Antibody changes against a Streptomycetaceae DUF1876 domain-containing protein

The starting design is an antibody Fv: VH: QVQLVQSGAEVKKPGSSVKVSCKASGYTFKDYSIHWVRQAPGQGLEWMGEINIYIGFADYNQRFKGRVTITADESTSTAYMELSSLRSEDTAVYYCARDKIPGGTPGDIWGQGTLVTVSS VL: DIVMTQTPLSLSVTPGQPASISCRSSQSVVDSFGNNILHWYLQKPGQSPQLLIYEASNRASGVPDRFSGSGSGTDFTLKISRVEAEDVGVYYCMQELLPPYTFGQGTKLEIK

Its target is the DUF1876 domain-containing protein: MPPAQATTRPRWHNLCMEHDGQLELYTAVAGQLKEAHARVRALQVPEGVRMALTRKLLVITAVAKHDLADAARRLEGFTTDLDEGRMPAEER

Computed backbone of the complex, before any changes:
């Protein structure tokens, strides 16, 4: 990421907001990841399954560093799988 | 001024634990993650783990077999790395480094390093 | 784990001459958008590592333009167009695509 340049920008609707828009998307994804981690911690599953779920969330967190859209898509899939009771194989 | 300042050198006995601190200043602490990297004398760099401050969750290099615990205190803008069941091969300089999220510059600021010596 | 292999491990260069360091990964370090999640660091004697190049080809702030990075997928190169005395140290590549994040073994650059 290049050094930040102080840029005063006009109102939202006229602007492609690269840095500010990325920060808002990151904040939303990060909040959802925080909730997902708490949900996994509270699940009544074998520890190997919890470890596998946690690994998936950590991968999504790593993806979020450079691809927020992909991270959001993966997290949506992760949440859907949890809601529908689909669990990964146990991790050792 | 953006900086990471680590706690001072430590001499430890085998079997004990060490907790190294990394105090951040000059930026919004929770907007970054903190990596921990170690370097044994004359050796290369080894990633130990990372904490995402905002999410509040850490990821660890499994080669440490659960001996590493990484935490952060937002009220003091300080990250910690604790290594337990110390062995002589854990003698190393331990670094913290920040990583900007999203799309940030990885490892753009490093702490000064903390020498941990494990000897009987 | 993604293994990062640097060549050469040691390099002795006459001031003003170019230097080139190779880094190869055991598997692709490219994300789904085609970005190479590969970084280069320099550790000068007695100092902490410092970022030189991120995502294969982007120079970090304050890094002279004599440093350049290139490559994609599994094969990456750091080039110094004209080596100066201040460039002495150990150069590391690092992948940040998948945990555990891993470094190359390091390439020690010395002035001859």
């Amino acid at each position: 990421m290049p050094p930040a340049q102080a840029t005063t920008r006009p109102r939202w609707h006229n602007l492609c907001m690269e840095h500010d828009g990325q920060l808002e998307l990151y904040t939303a994804v990060a909040g959802q990841l925080k909730e997902a981690h708490a949900r996994v911690r509270a699940l009544q599953v074998p520890e190997g399954v919890r470890m596998a779920l946690t690994r998936k969330l950590l991968v999504i967190t790593a993806v979020a560093k450079h691809d927020l859209a992909d991270a959001a898509r993966r997290l949506e899939g992760f949440t859907t799988d949890l809601d529908e009771g689909r669990m990964p194989a146990e991790e050792r | 001024q953006v900086q990471l300042v680590q706690s001072g050198a430590e001499v430890k006995k085998p079997g004990s634990s060490v907790k190294v601190s990394c105090k951040a200043s000059g930026y919004t602490f929770k907007d970054y993650s903190i990596h921990w990297v170690r370097q044994a004398p004359g050796q290369g760099l080894e990633w130990m783990g990372e904490i995402n401050i905002y999410i509040g969750f850490a990821d660890y290099n499994q080669r440490f077999k659960g001996r590493v615990t990484i935490t952060a205190d937002e009220s003091t803008s300080t990250a910690y790395m604790e290594l337990s069941s110390l062995r002589s091969e854990d003698t190393a300089v331990y670094y913290c480094a920040r990583d900007k999220i999203p799309g940030g510059t990885p490892g753009d600021i490093w702490g000064q390093g903390t020498l941990v010596t494990v000897s009987s | 784990d993604i293994v990062m292999t640097q060549t050469p491990l040691s390099l002795s260069v006459t001031p003003g001459q170019p230097a080139s360091i190779s880094c190869r990964s055991s598997q692709s370090v490219v994300d789904s958008f085609g970005n190479n999640i590969l970084h280069w660091y320099l550790q000068k004697p007695g100092q902490s590592p410092q970022l030189l190049i991120y995502e294969a080809s982007n120079r970090a702030s304050g890094v002279p333009d004599r440093f350049s990075g290139s490559g994609s997928g599994t094969d990456f190169t750091l080039k110094i167009s004209r080596v100066e005395a201040e460039d002495v140290g150990v150069y590391y590549c690092m992948q940040e695509l998948l945990p555990p994040y891993t470094f190359g073994q390091g390439t020690k650059l010395e002035i001859k």

Every structure here is a model, and every outcome is predicted by scoring it, not measured. Numbering is sequential along each chain.

The antibody surrounds target K65 with salt bridges from heavy-chain E50 and D99 and light-chain E96. Heavy-chain CDR-H2 lies along target helix residues Y26, A30, L33 and H37, while light-chain CDR-L1 meets target H66 and D67. Each design is made from the incumbent, the best so far.

1. Problem: What follows from D to E at heavy-chain position 59? Solution: Predicted affinity falls. In CDR-H2, D59 rests against target L58, whereas the variant cannot be placed reliably. Charge is conserved, so the extra length may be responsible.

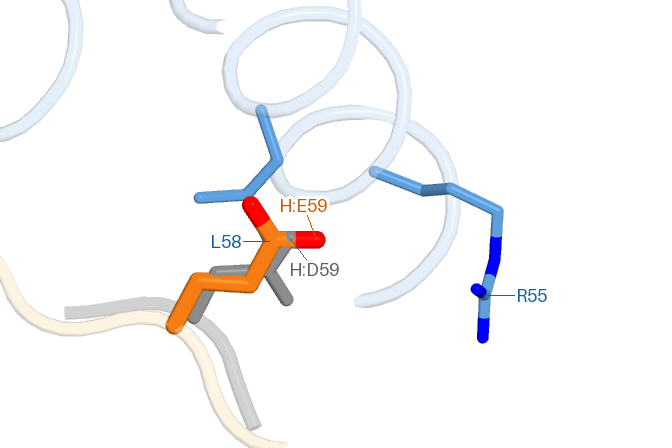
Heavy-chain D to E at position 59 near target R55 and L58, with the old side chain gray, the new orange and target residues blue. These views use one predicted model apiece and draw its polar contacts as dashes; some don't hold up in repeat predictions, and the text doesn't count them.

2. Problem: How do Y to P at heavy-chain position 54 and P to L at light-chain position 99 fare? Solution: Computed binding goes down sharply. The original residues touch target A30 and A62, respectively, and the variant has no dependable pose. Adding or removing proline could reshape either loop, but the effects cannot be separated.

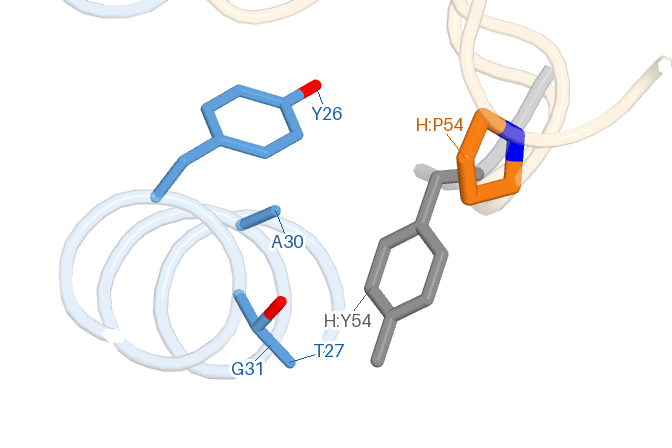
Heavy-chain Y to P at position 54, overlaid on the earlier pose, near target Y26 and A30.

3. Problem: What about heavy-chain Y to D at position 54 and G to S at position 103? Solution: The pair is predicted to be neutral, so the start remains the incumbent. D54 trades packing against target A30 for hydrogen bonds and a salt bridge involving target Y26 and K34. S103 bonds to target Q22, replacing glycine's backbone bond to target K65. Gains and losses may cancel.

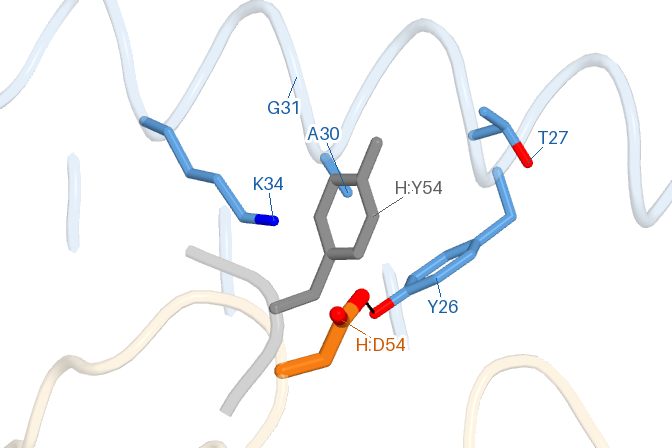
Heavy-chain Y to D at position 54 near target Y26, A30 and K34.

4. Problem: What does F to R at light-chain position 33 do? Solution: Predicted affinity rises, and the change is kept. Arginine preserves the contact with target D67 and hydrogen-bonds to the backbone of target H66, which also gains a bond with light-chain E96. A positive side chain plausibly suits this acidic neighborhood.

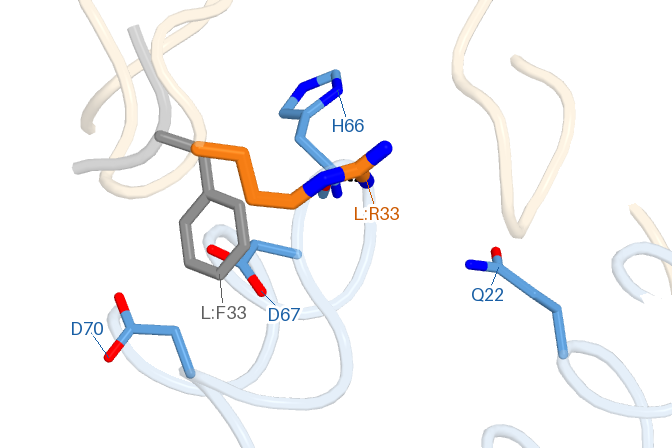
Light-chain F to R at position 33 near target H66, D67 and D70.

5. Problem: How do heavy-chain D to Y at position 31 and Y to L at position 54 compare with the incumbent? Solution: This design is superior by the score, and both changes carry forward. In CDR-H1, Y31 reaches target L23, where aspartate has no consistent partner. L54 keeps target A30 and adds target Y26. Broader hydrophobic contact may explain the gain, though neither change is isolated.

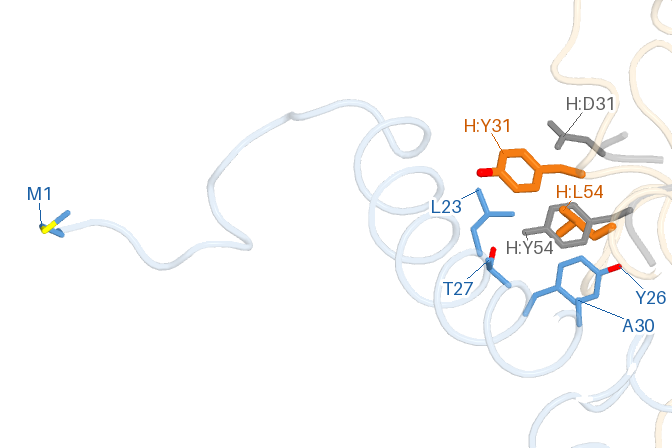
Heavy-chain D to Y at position 31 and Y to L at position 54 near target L23, Y26 and A30.

6. Problem: What happens with N to W at heavy-chain position 52? Solution: The change is expected to hurt. Asparagine's hydrogen bond to target Y26 gives way to packing against target L58, T61 and K65. The large ring apparently cannot compensate, and it may crowd the lysine's charged surroundings.

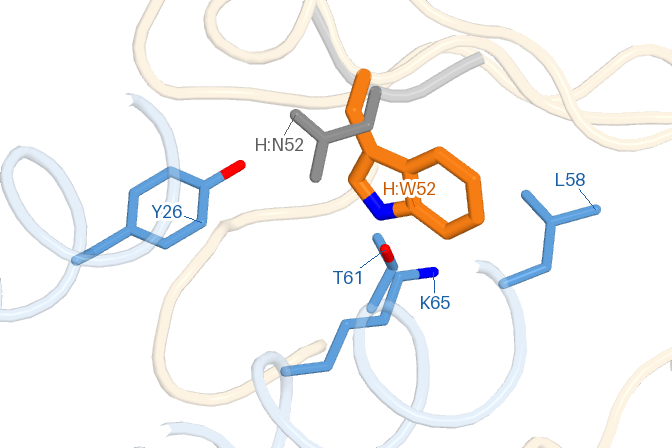
Heavy-chain N to W at position 52 near target Y26, L58, T61 and K65.

7. Problem: What comes of L to F at heavy-chain position 54 with E to Y at light-chain position 96? Solution: Computed binding goes down. F54 keeps target A30 but exchanges target Y26 for T27. Y96 hydrogen-bonds to target K65 without the salt bridge, and heavy-chain I101 loses touch with that lysine. Either change could be responsible.

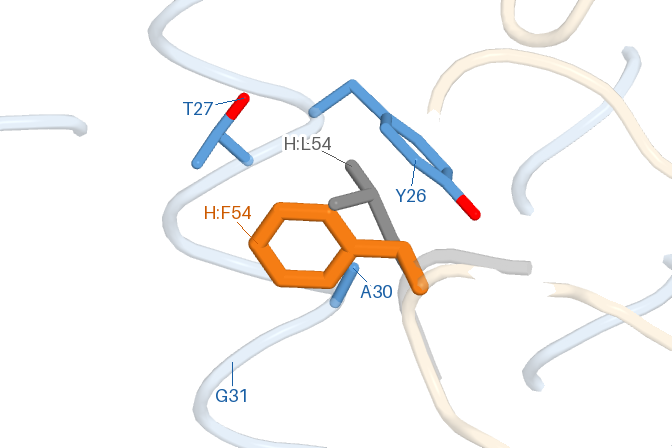
Heavy-chain L to F at position 54 near target Y26, T27 and A30.

8. Problem: How does P to Y at heavy-chain position 102 fare? Solution: Predicted affinity is about level, and the incumbent stays. In CDR-H3, tyrosine adds target L23 to proline's contacts with target Q22 and Y26. Heavy-chain I101 meanwhile loses target K65, perhaps offsetting the addition.

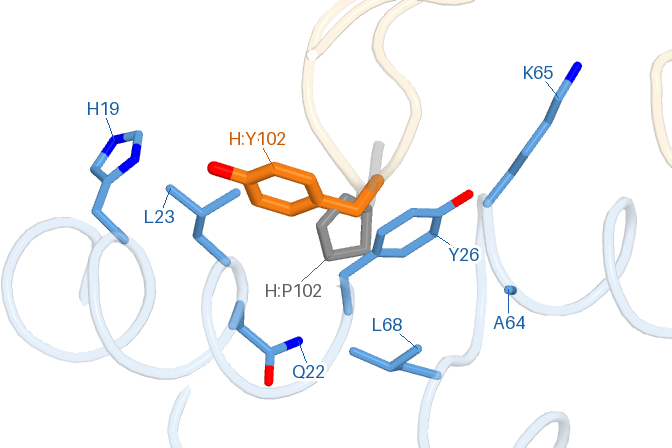
Heavy-chain P to Y at position 102 near target Q22, L23 and Y26.

9. Problem: What about I to F at heavy-chain position 55 with R to K at light-chain position 33? Solution: The pair is predicted to be strongly deleterious. F55 retains target A30, L33 and T61 and adds target K34. Light-chain K33 stays against target D67 and bonds to the backbone of target H66. These contacts do not explain the drop, although the ring might fit poorly between the helices.

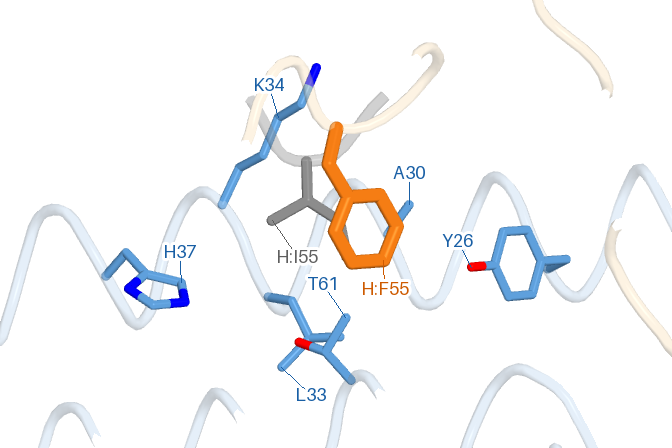
Heavy-chain I to F at position 55 near target A30, L33, K34 and T61.

10. Problem: What follows from light-chain D to P at position 31 and S to D at position 32? Solution: Computed binding hardly moves, and neither is kept. Proline gives up a marginal contact with target H66. D32 loses serine's hydrogen bonds to target D67 and D70 and puts a like charge near the latter. This edge of the interface seems tolerant.

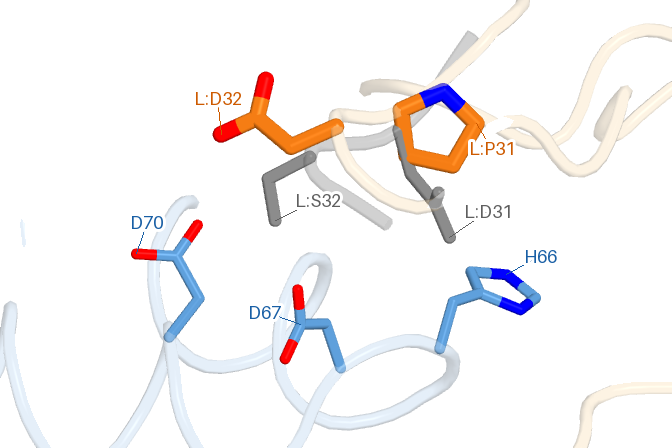
Light-chain D to P at position 31 and S to D at position 32 near target H66, D67 and D70.

11. Problem: How do F to V at heavy-chain position 57 and I to N at light-chain position 37 fare? Solution: Together they are expected to help, giving a new incumbent. The smaller V57 still touches target H37. Light-chain N37 keeps isoleucine's contact with target H66 and adds a hydrogen bond to it. An amide plausibly suits histidine, but credit cannot be divided between the changes.

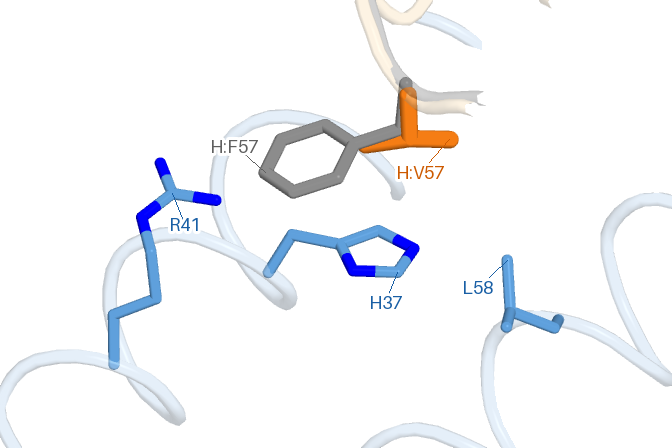
Heavy-chain F to V at position 57 near target H37, R41 and L58.

12. Problem: What happens with Y to F at heavy-chain position 31 and N to S at light-chain position 37? Solution: The design is comparable by the score, and the incumbent stands. F31 still meets target L23, suggesting that the hydroxyl is dispensable. S37 loses the hydrogen bond and only grazes target H66, so that bond may matter little.

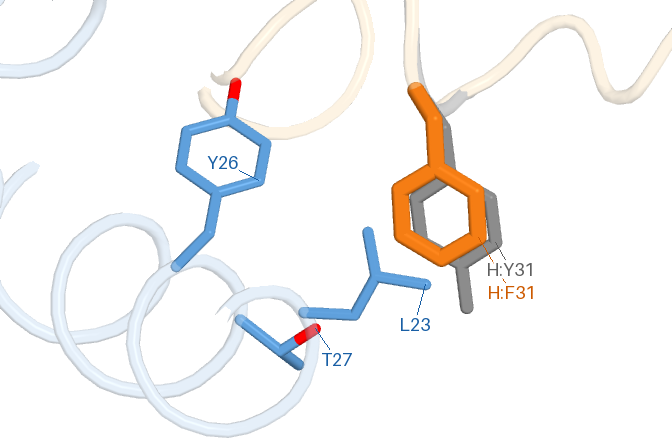
Heavy-chain Y to F at position 31 near target L23, Y26 and T27.

13. Problem: What does I to L at heavy-chain position 55 do? Solution: Predicted affinity falls. Like phenylalanine in design 9, leucine keeps target A30, L33 and T61 and adds target K34. With size and hydrophobicity essentially unchanged, the likely preference is for isoleucine's shape, branched close to the backbone.

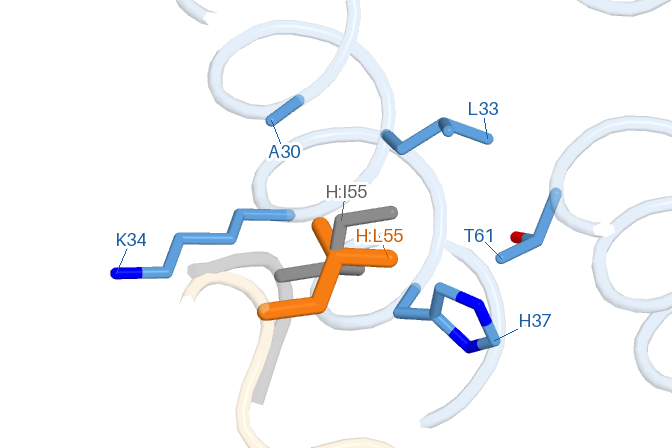
Heavy-chain I to L at position 55 near target A30, L33, K34 and T61.

14. Problem: What comes of S to T at light-chain position 32? Solution: The change is predicted to be neutral and is not adopted. Threonine preserves the hydrogen bond to target D67 and also bonds and packs with target D70, while light-chain D31 loses target H66. This position again appears permissive.

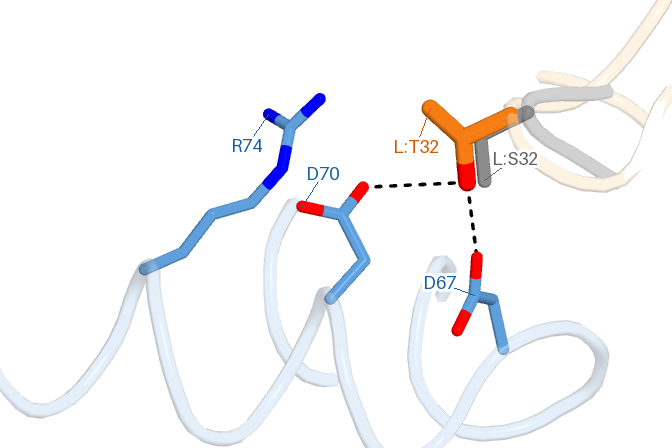
Light-chain S to T at position 32 near target D67, D70 and R74.

15. Problem: What about I to M at heavy-chain position 101 with E to M at light-chain position 96? Solution: Computed binding holds roughly steady, and the incumbent remains. M101 covers target Y26 and K65 as isoleucine does. M96 keeps the backbone hydrogen bond with target H66 but loses the salt bridge to target K65. The heavy-chain acids may be enough to balance that charge.

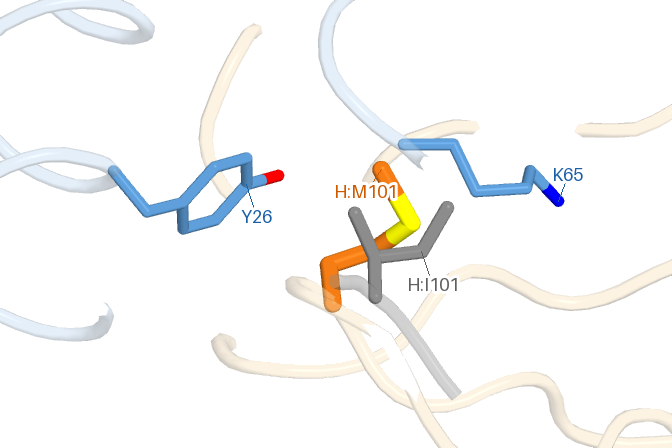
Heavy-chain I to M at position 101 near target Y26 and K65.

The best overall is design 11, far superior to the start by the score: VH: QVQLVQSGAEVKKPGSSVKVSCKASGYTFKYYSIHWVRQAPGQGLEWMGEINILIGVADYNQRFKGRVTITADESTSTAYMELSSLRSEDTAVYYCARDKIPGGTPGDIWGQGTLVTVSS VL: DIVMTQTPLSLSVTPGQPASISCRSSQSVVDSRGNNNLHWYLQKPGQSPQLLIYEASNRASGVPDRFSGSGSGTDFTLKISRVEAEDVGVYYCMQELLPPYTFGQGTKLEIK

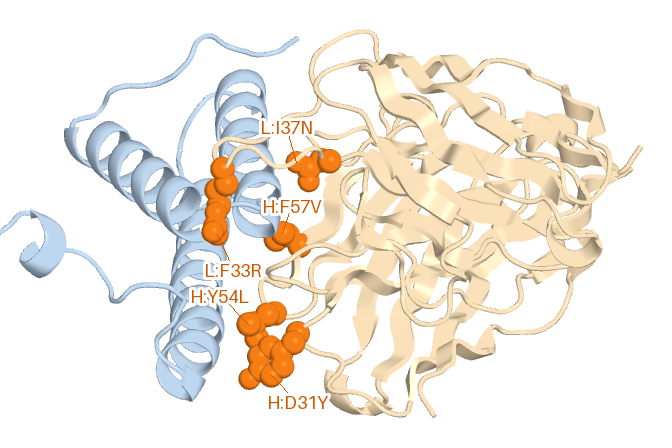
The final complex, with the target pale blue, the binder pale orange and side chains that differ from the start as orange spheres.

This design carries forward heavy-chain Y31, L54 and V57 and light-chain R33 and N37, and its interface is modelled with confidence.

The predictions favor hydrophobic coverage of the target's helical face from the heavy chain: an aromatic at position 31 for target L23, leucine at 54 for target Y26 and A30, isoleucine at 55 for target A30, L33 and T61, and valine at 57 for target H37. They also favor small polar residues at heavy-chain 52 and 59, where asparagine bonds to target Y26 and aspartate pairs with target R55.

Target K65 stays enclosed by heavy-chain E50 and D99, neither of which is varied, and light-chain E96, whose charge appears replaceable. Near target H66 and D67, the predictions favor arginine at light-chain 33 and accept a small polar residue at light-chain 37.

They argue against heavy-chain W52, L55 and E59. Heavy-chain P54, F54 and F55 are disfavored in combination with light-chain L99, Y96 and K33, respectively. On this surface, added contacts alone do not reliably raise predicted affinity, and side-chain shape appears to matter more.